# Changing an antibody Fv against a Geomonas sulfurtransferase

How can one binder accommodate both greasy and positively charged side chains? That is the problem posed by this site on a sulfurtransferase from Geomonas, where aromatic and aliphatic residues lie among lysines and arginines. Every effect below comes from comparing computed structures of the complex, so neither structures nor outcomes are measured.

The target, possibly one domain of the protein: MEPKELLERMKRNKGPVIVDVRTGLEFRRGHICGAHHAPTWKIFLGLAKLPADRGTELVVTCEHGPRAQITQKILHSRGYHNVTLLSGHMAGWRRSGMPVVK

The starting Fv: VH: EVQLVESGGGLVKPGGSLKLSCAASGFTFSKSAMSWVRQSPEKRLEWVATIIQAIGEIYYPDSVKGRFTISRDNAKNTLYLQMSSLRSDDTAIYYCTRIKRGAPGADYWGQGTILTVSS VL: DIVVTQSPKFMSTSAGDRVSITCKARQDIDDELNWYQQKPGQSPKLLIYRASNRHTGVPDRFTGSGSGTDFTLTISSVQSEDVADYFCQQVLDIETTFGAGTKLELK

Predicted complex (target, then binder):
Amino acid sequence: MEPKELLERMKRNKGPVIVDVRTGLEFRRGHICGAHHAPTWKIFLGLAKLPADRGTELVVTCEHGPRAQITQKILHSRGYHNVTLLSGHMAGWRRSGMPVVK
Amino acid sequence: EVQLVESGGGLVKPGGSLKLSCAASGFTFSKSAMSWVRQSPEKRLEWVATIIQAIGEIYYPDSVKGRFTISRDNAKNTLYLQMSSLRSDDTAIYYCTRIKRGAPGADYWGQGTILTVSS
Amino acid sequence: DIVVTQSPKFMSTSAGDRVSITCKARQDIDDELNWYQQKPGQSPKLLIYRASNRHTGVPDRFTGSGSGTDFTLTISSVQSEDVADYFCQQVLDIETTFGAGTKLELK
């Protein structure tokens, strides 16, 4: 999903659940408004608090891509079949001048 | 029965190096997240390294970053901690711990191995 | 990075007494707090995970409570085998931290 599309959908209250899989430190330094913090290590260990409805539309982001790609595979294996990645992740989000909150 | 047995502790001079081992049995080692936790002579517990190899993640606190390296050998069911540039405040009991999927925290601890860093 | 502060540092009590140990986090950690028991000469053992869940084999007299920043471990009737050091641990972040510990002794 492209950052511009994500931002526009969020403004219309039609946005997916945004899953930020970065560390707690990275997340607290700045994240997408309304993003759900669920680090990859918690998702892998079954410790993350994810939507109970496995059909929920999820957009997964990390800093550069690799953690999000691994997370997508994990979530798919657990029945979350509506999972896409944020193109360019948080590095791309910031390069595009998109807004962040703390 | 889950068992974690640490070894390799000893007396080392400041600036020295030492490698700790942890032999694991009774569980699927290759799929487990593993950590090292140390306990100072004052009984303070400090986390020092975590490896979650299945997702390519390794973490250290700033106190040991750049000096300690956690690694694992899945064929030998062994966890390692390579320590270098040792200082007197690294003196501690070093515990090998397991972080089980679905149960947060260290659900199994070894007996510990003692590192003393002294002139 | 996330500091947890444990109190009291020492507790001397009688068998059968009810005791409570507190752990305060500097920031909201939801329910992401564990408790450990370390008996003399032994490694730490997990007692409570996620604030209030007893680990397998932990007696019912051990109860964890709290959320956010304030957490309590309660022993409803102290037994002689409960003489130990007790530690809290925040697990909100992978960079986990421990409280300084509470030493429980019997008179």

Numbering is sequential along each chain. Binder residues are marked VH or VL, and each mutant is compared with the template, the best design so far.

## VL p.Asp93Asn

Q: Is the VL p.Asp93Asn mutant predicted to bind more strongly than the template?

A: No, more weakly. VL Asp93, in CDR-L3, forms a salt bridge with target Arg28. Asparagine keeps the size but drops the charge, a plausible cost, although the mutant cannot be placed reliably.

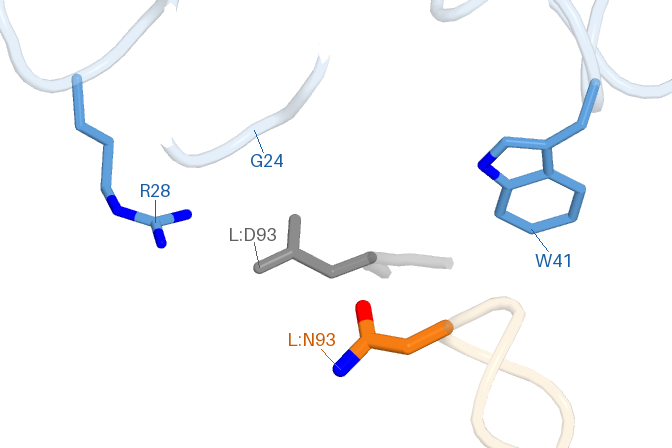
VL p.Asp93Asn near target Arg28 and Trp41, with the old side chain gray, the new one orange and target residues blue. In every panel, a dashed line is a polar contact in that particular model; some don't hold up in repeat predictions, and the text doesn't count them.

## VL p.Asp93Glu

Q: Could you check whether VL p.Asp93Glu makes a better binder?

A: It is predicted to be a poorer one, and its pose is uncertain. Glutamate keeps the charge but adds a methylene, suggesting that reach also matters opposite target Arg28.

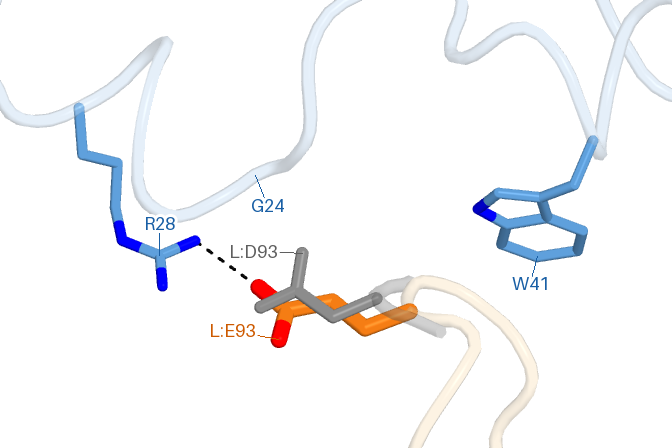
VL p.Asp93Glu near target Gly24, Arg28 and Trp41.

## VL p.Asp93Ile

Q: How does VL p.Asp93Ile rate as a change to binding?

A: Very harmful, by prediction. No dependable pose emerges. Isoleucine offers target Arg28 neither charge nor hydrogen bonding, which may explain why it fares worst of the three replacements.

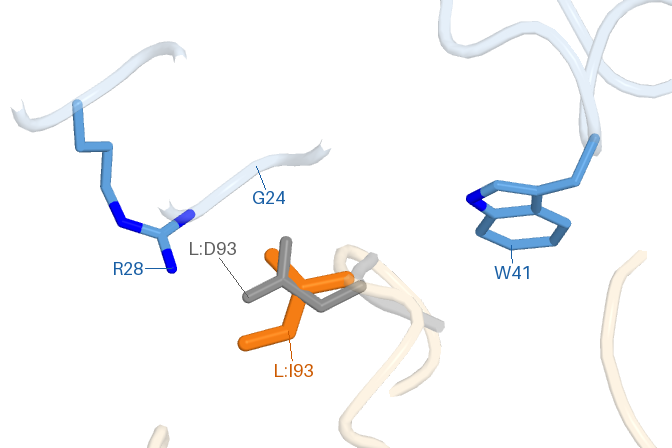
VL p.Asp93Ile laid onto the template's pose, near target Arg28 and Trp41.

## VH p.Glu57Tyr and VL p.Leu92Ile

Q: Do VH p.Glu57Tyr and VL p.Leu92Ile enhance affinity, reduce it or leave it alone?

A: They sharply reduce predicted affinity. VH Glu57, in CDR-H2, only grazes target Thr40, Trp41 and Arg67, while VL Leu92, in CDR-L3, hydrogen-bonds through its backbone to target Lys42. Added aromatic bulk or branching near that backbone could interfere, but the unresolved pose implicates neither specifically.

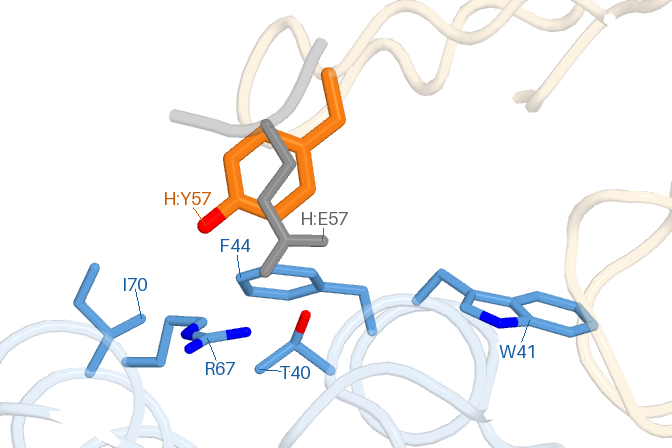
VH p.Glu57Tyr near target Thr40, Trp41 and Arg67.

## VH p.Ile52Met

Q: With VH p.Ile52Met, would the complex be more or less stable?

A: Much less stable, the model predicts. VH Ile52, in CDR-H2, rests against target Trp41 and Phe44. Flexible methionine may support these rings less well than compact isoleucine, though its placement is uncertain.

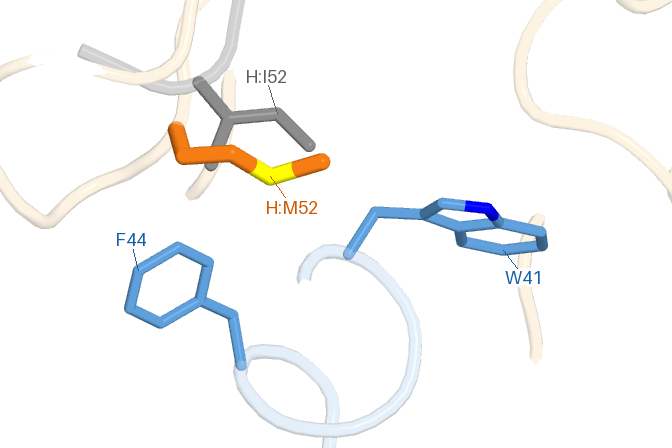
VH p.Ile52Met beside target Trp41 and Phe44.

## VH p.Pro104Lys and VL p.Arg50Gln

Q: Does combining VH p.Pro104Lys with VL p.Arg50Gln give a stronger binder?

A: No, a weaker one is predicted, with no settled pose. VH Pro104, in CDR-H3, lies against target Leu47, which VL Arg50 in CDR-L2 just brushes. Lysine may be unwelcome beside a hydrophobic residue, but the two changes cannot be separated.

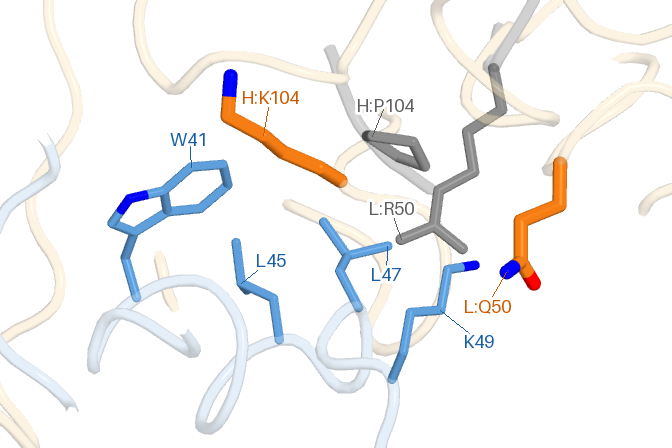
VH p.Pro104Lys and VL p.Arg50Gln near target Leu45, Leu47 and Lys49.

## VH p.Ile55Ser and VL p.Ile94Tyr

Q: Is the mutant with VH p.Ile55Ser and VL p.Ile94Tyr a better binder?

A: It is predicted to be far poorer and cannot be positioned with confidence. VH Ile55, in CDR-H2, covers target Thr40, Trp41, Phe44 and Ile70, and VL Ile94, in CDR-L3, meets target Trp41. Serine removes nonpolar surface and tyrosine adds bulk, so either might spoil the fit.

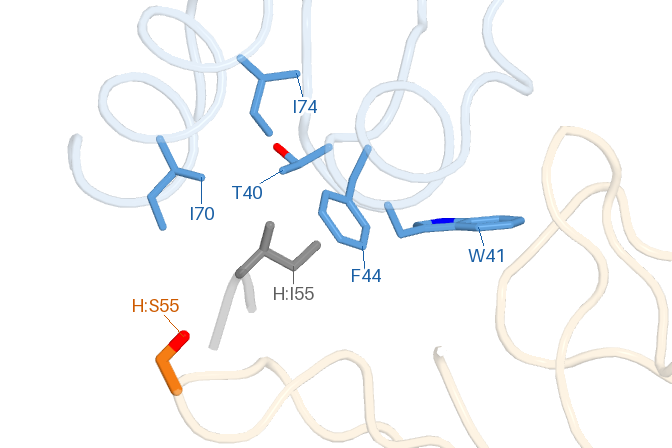
VH p.Ile55Ser laid onto the template's pose, near target Trp41, Phe44 and Ile70.

## VH p.Ile55Phe and VH p.Arg101Asp

Q: How do VH p.Ile55Phe and VH p.Arg101Asp rate together?

A: Very harmful to computed binding. Phenylalanine may be too large for VH Ile55's niche. Aspartate puts a negative charge in CDR-H3, where VH Arg101 skims target Phe44 and Leu45. Without a trustworthy pose, both explanations remain guesses.

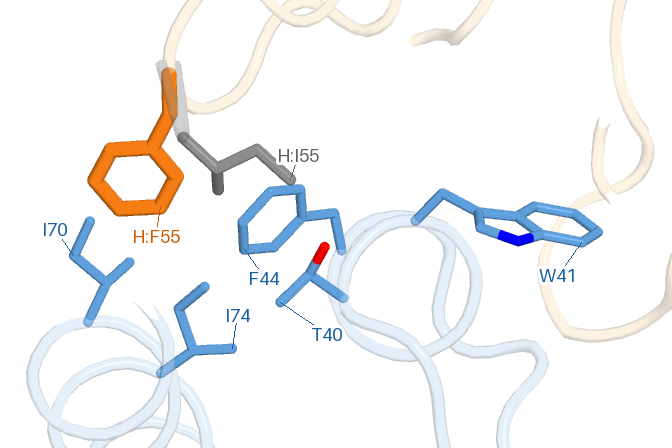
VH p.Ile55Phe near target Thr40, Trp41, Phe44 and Ile70.

## VH p.Ala54Gln

Q: Is VH p.Ala54Gln affinity-enhancing, reducing or neutral?

A: Enhancing, by prediction, and this mutant becomes the template. Both residues at this CDR-H2 position touch target Phe44. Glutamine may cover more of the ring, but the unchanged partner leaves the gain largely unexplained.

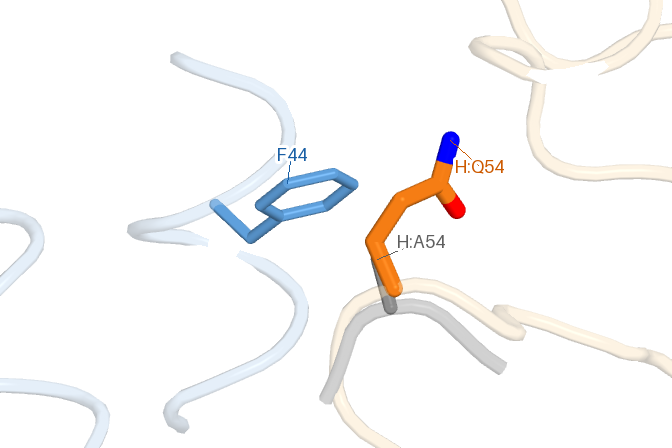
VH p.Ala54Gln beside target Phe44.

## VL p.Glu32Leu

Q: Would VL p.Glu32Leu make the complex more or less stable?

A: Less stable, as modelled, and the pose is doubtful. VL Glu32, in CDR-L1, forms a salt bridge with target Lys42. Leucine cannot, which probably leaves that lysine without an acidic partner.

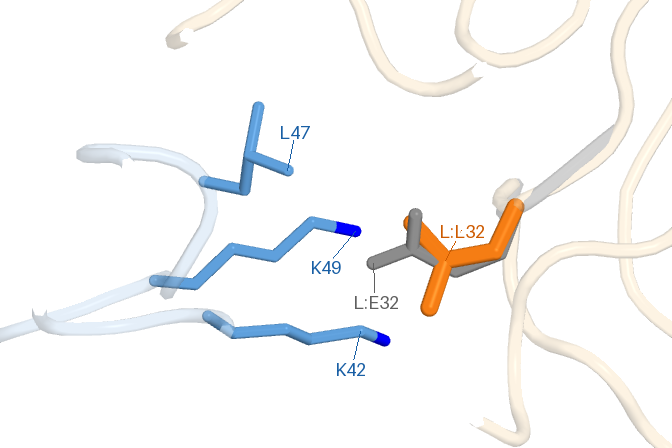
VL p.Glu32Leu laid onto the template's pose, near target Lys42, Leu47 and Lys49.

## VL p.Asp30Asn and VL p.Ile94Val

Q: Do VL p.Asp30Asn and VL p.Ile94Val strengthen binding?

A: No, predicted binding weakens. VL Asp30, in CDR-L1, pairs with target Lys49, whereas asparagine finds no lasting contact. VL Val94 still touches target Trp41. The lost salt bridge is the likelier cause, though the smaller valine may contribute.

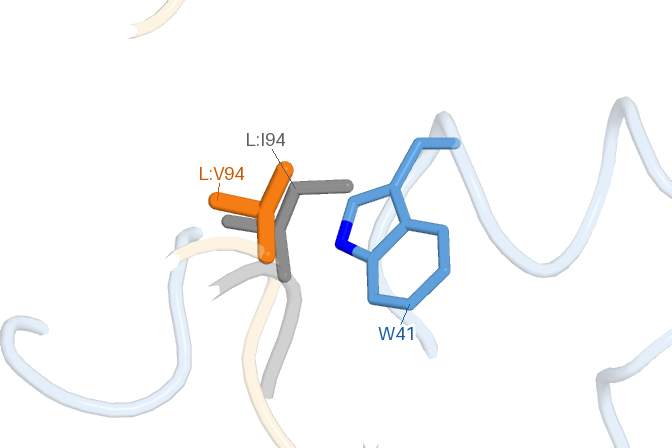
VL p.Ile94Val beside target Trp41.

## VH p.Arg101Ile and VL p.Glu32Leu

Q: Would VH p.Arg101Ile with VL p.Glu32Leu make a better binder?

A: A poorer one, the model suggests. VH Ile101 now nestles against target Leu45, as does VH Ile99. However, VL Leu32 trades the salt bridge to target Lys42 for a glancing touch on target Leu47, and VL Asp93 loses target Arg28. These losses may outweigh the new packing.

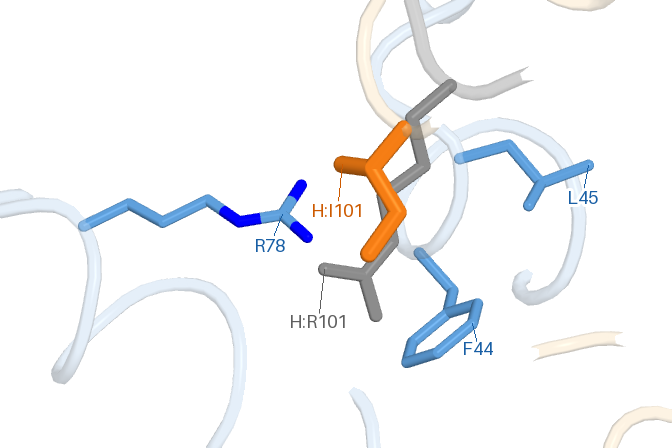
VH p.Arg101Ile near target Phe44, Leu45 and Arg78.

## VL p.His55Tyr

Q: How does VL p.His55Tyr rate for binding?

A: Beneficial, by prediction, so it joins the template. Neither residue at this CDR-L2 position steadily touches the target, and the contacts offer no explanation.

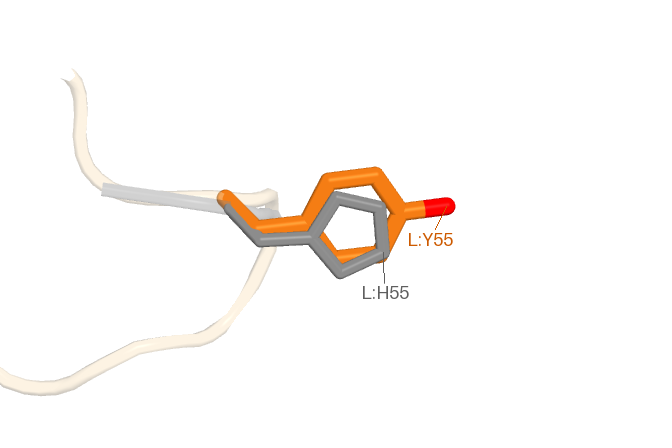
VL p.His55Tyr, with no target residue close enough to draw.

## VH p.Gly102Ala and VL p.Leu92Asn

Q: How would you categorise the effect of VH p.Gly102Ala with VL p.Leu92Asn?

A: Affinity-reducing, as computed. Both positions keep their backbone hydrogen bonds, VH 102 in CDR-H3 to target Leu45 and VL 92 to target Lys42. VL Arg50, however, loses a bond that the current template makes to the backbone of target Leu47. Either change might shift the loops.

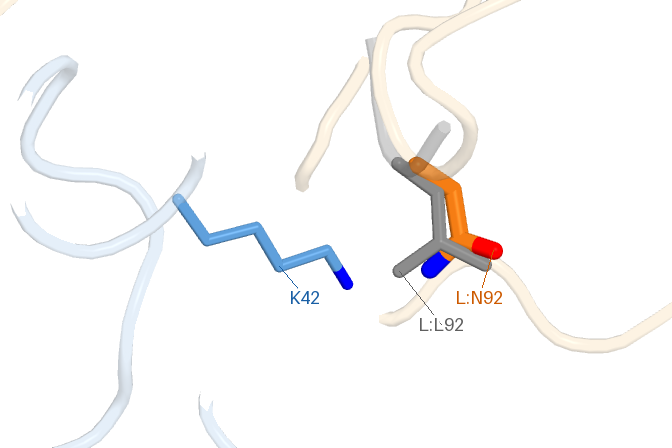
VL p.Leu92Asn beside target Lys42, with the template laid onto the mutant's pose.

## VH p.Arg101Ile and VH p.Pro104Gly

Q: With VH p.Arg101Ile and VH p.Pro104Gly, is the complex more or less stable?

A: More stable, the model predicts, and both are carried forward. In the template, VH Arg101 touches target Leu45 but sits near the like charge of target Arg78. Isoleucine removes that repulsion and contacts target Phe44 as well as Leu45. VH Gly104 only grazes target Leu47, but may let the loop adjust.

VH Ile52 and Ile99 also reach target Leu45, and VL Glu32 gains a salt bridge to target Lys49. VL Arg50 loses its bond to target Leu47, and VL Asp93 its bridge to target Arg28. Better hydrophobic packing plausibly outweighs these losses, though neither change can be credited alone.

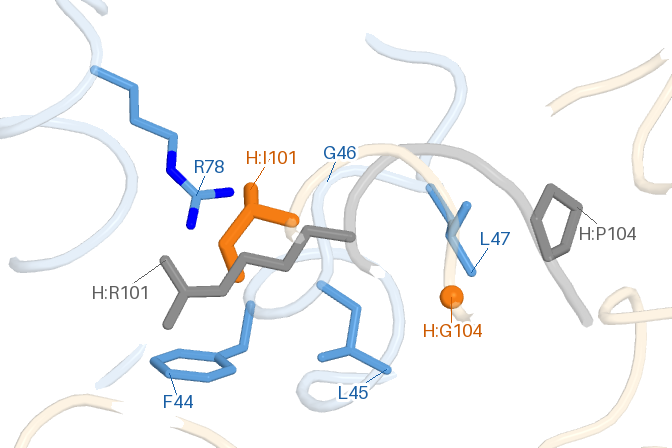
VH p.Arg101Ile and VH p.Pro104Gly near target Phe44, Leu45, Leu47 and Arg78.

## VL p.Glu32Leu and VL p.Leu92Glu

Q: Is the mutant with VL p.Glu32Leu and VL p.Leu92Glu a stronger binder?

A: Yes, stronger by prediction, and it becomes the template. VL Leu32 gives up salt bridges to target Lys42 and Lys49 and settles against target Leu47, as does VL Val91. VL Glu92 keeps the backbone bond to target Lys42 and adds a salt bridge to it.

Around target Lys49, VL Asp30 gains packing, VL Asp31 loses its bridge and VL Arg50's like charge is no longer close. Since both earlier VL Leu32 mutants fell behind, moving the acid to VL 92 probably makes leucine affordable, although the template has also changed.

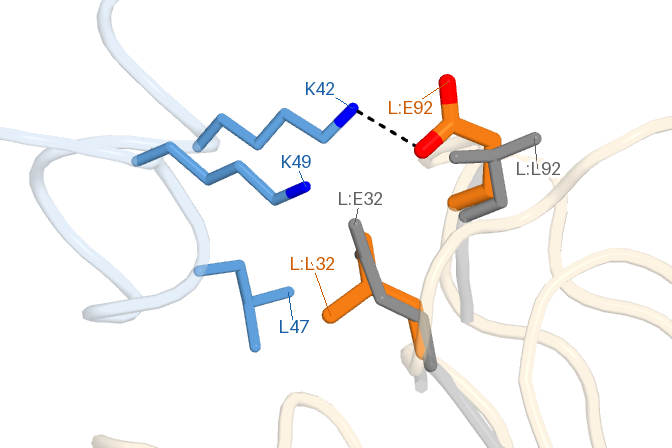
VL p.Glu32Leu and VL p.Leu92Glu near target Lys42, Leu47 and Lys49.

## VH p.Ile52Met on the current template

Q: Does VH p.Ile52Met make a better binder in this setting?

A: No, a poorer one is predicted. Methionine adds target Trp41 to isoleucine's partners, Phe44 and Leu45, and VH Gln53 gains packing and a backbone-directed hydrogen bond at target Phe44. But VH Gln54 loses that ring, and VH Ile55 loses target Thr40 and Trp41. Methionine seems to unseat its neighbours.

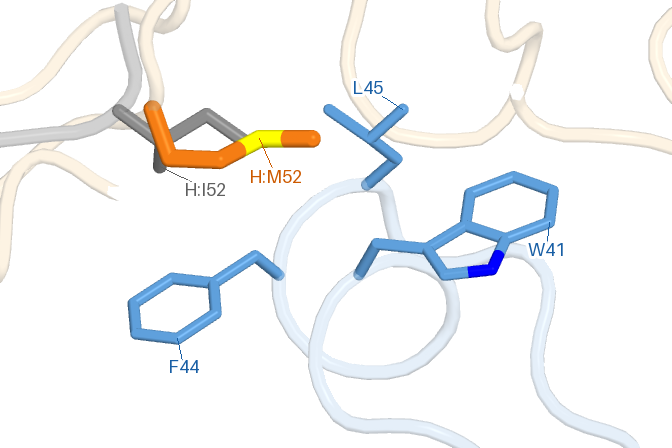
VH p.Ile52Met near target Trp41, Phe44 and Leu45.

## VH p.Ile55Trp

Q: How does VH p.Ile55Trp rate for binding?

A: Harmful, the model suggests. Tryptophan keeps target Ile70 but loses Thr40, Trp41 and Phe44, even as VH Ile52 picks up target Trp41. The ring is probably too large for this niche.

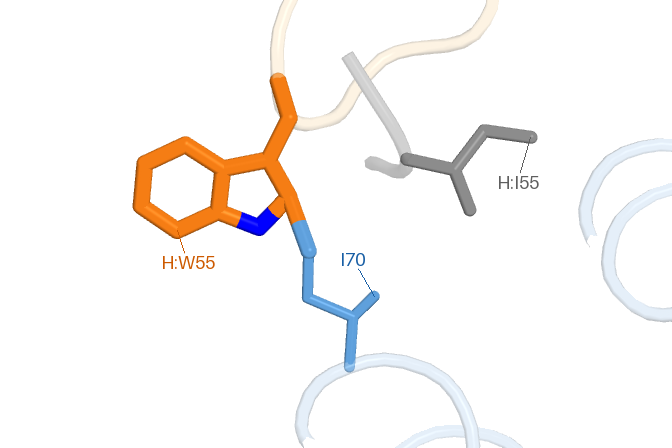
VH p.Ile55Trp beside target Ile70, with the template laid onto the mutant's pose.

## The resulting design

The best design carries VH p.Ala54Gln, p.Arg101Ile and p.Pro104Gly, with VL p.Glu32Leu, p.His55Tyr and p.Leu92Glu. It is predicted to bind far better than the start, with a confidently modelled interface.

Its sequence: VH: EVQLVESGGGLVKPGGSLKLSCAASGFTFSKSAMSWVRQSPEKRLEWVATIIQQIGEIYYPDSVKGRFTISRDNAKNTLYLQMSSLRSDDTAIYYCTRIKIGAGGADYWGQGTILTVSS VL: DIVVTQSPKFMSTSAGDRVSITCKARQDIDDLLNWYQQKPGQSPKLLIYRASNRYTGVPDRFTGSGSGTDFTLTISSVQSEDVADYFCQQVEDIETTFGAGTKLELK

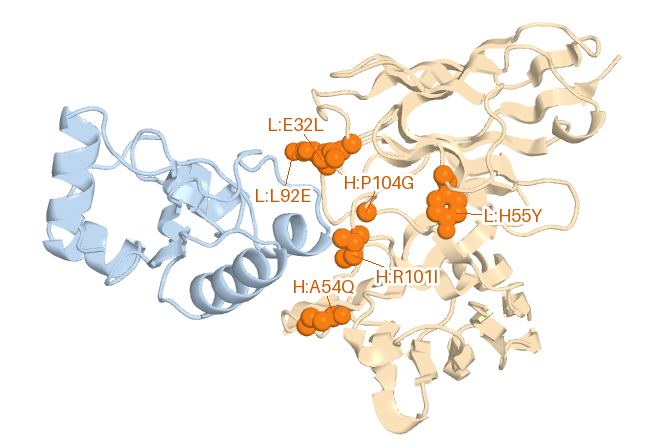
The final complex, with the target pale blue, the binder pale orange and side chains that differ from the start as orange spheres.

## What this target wants

The predictions favor compact aliphatic side chains over the target's helical Trp41, Phe44 and Leu45. Isoleucines at VH 52, 55, 99 and 101 and VL 94 supply them, assisted by VH Gln54 on target Phe44 and the backbone bond from VH Gly102 to target Leu45.

In the adjoining target loop, Leu47 takes nonpolar cover from VL Leu32 and Val91, and the Gly46 backbone bonds to VL Arg50. The target's lysines favor acids, with VL Glu92 at Lys42 and VL Asp30 at Lys49.

The predictions discourage methionine at VH 52, bulky rings at VH 55, positive charge near target Arg78 and leaving either lysine without an acid. Aspartate is also preferred over the alternatives tried at VL 93, although its salt bridge is absent from the final model.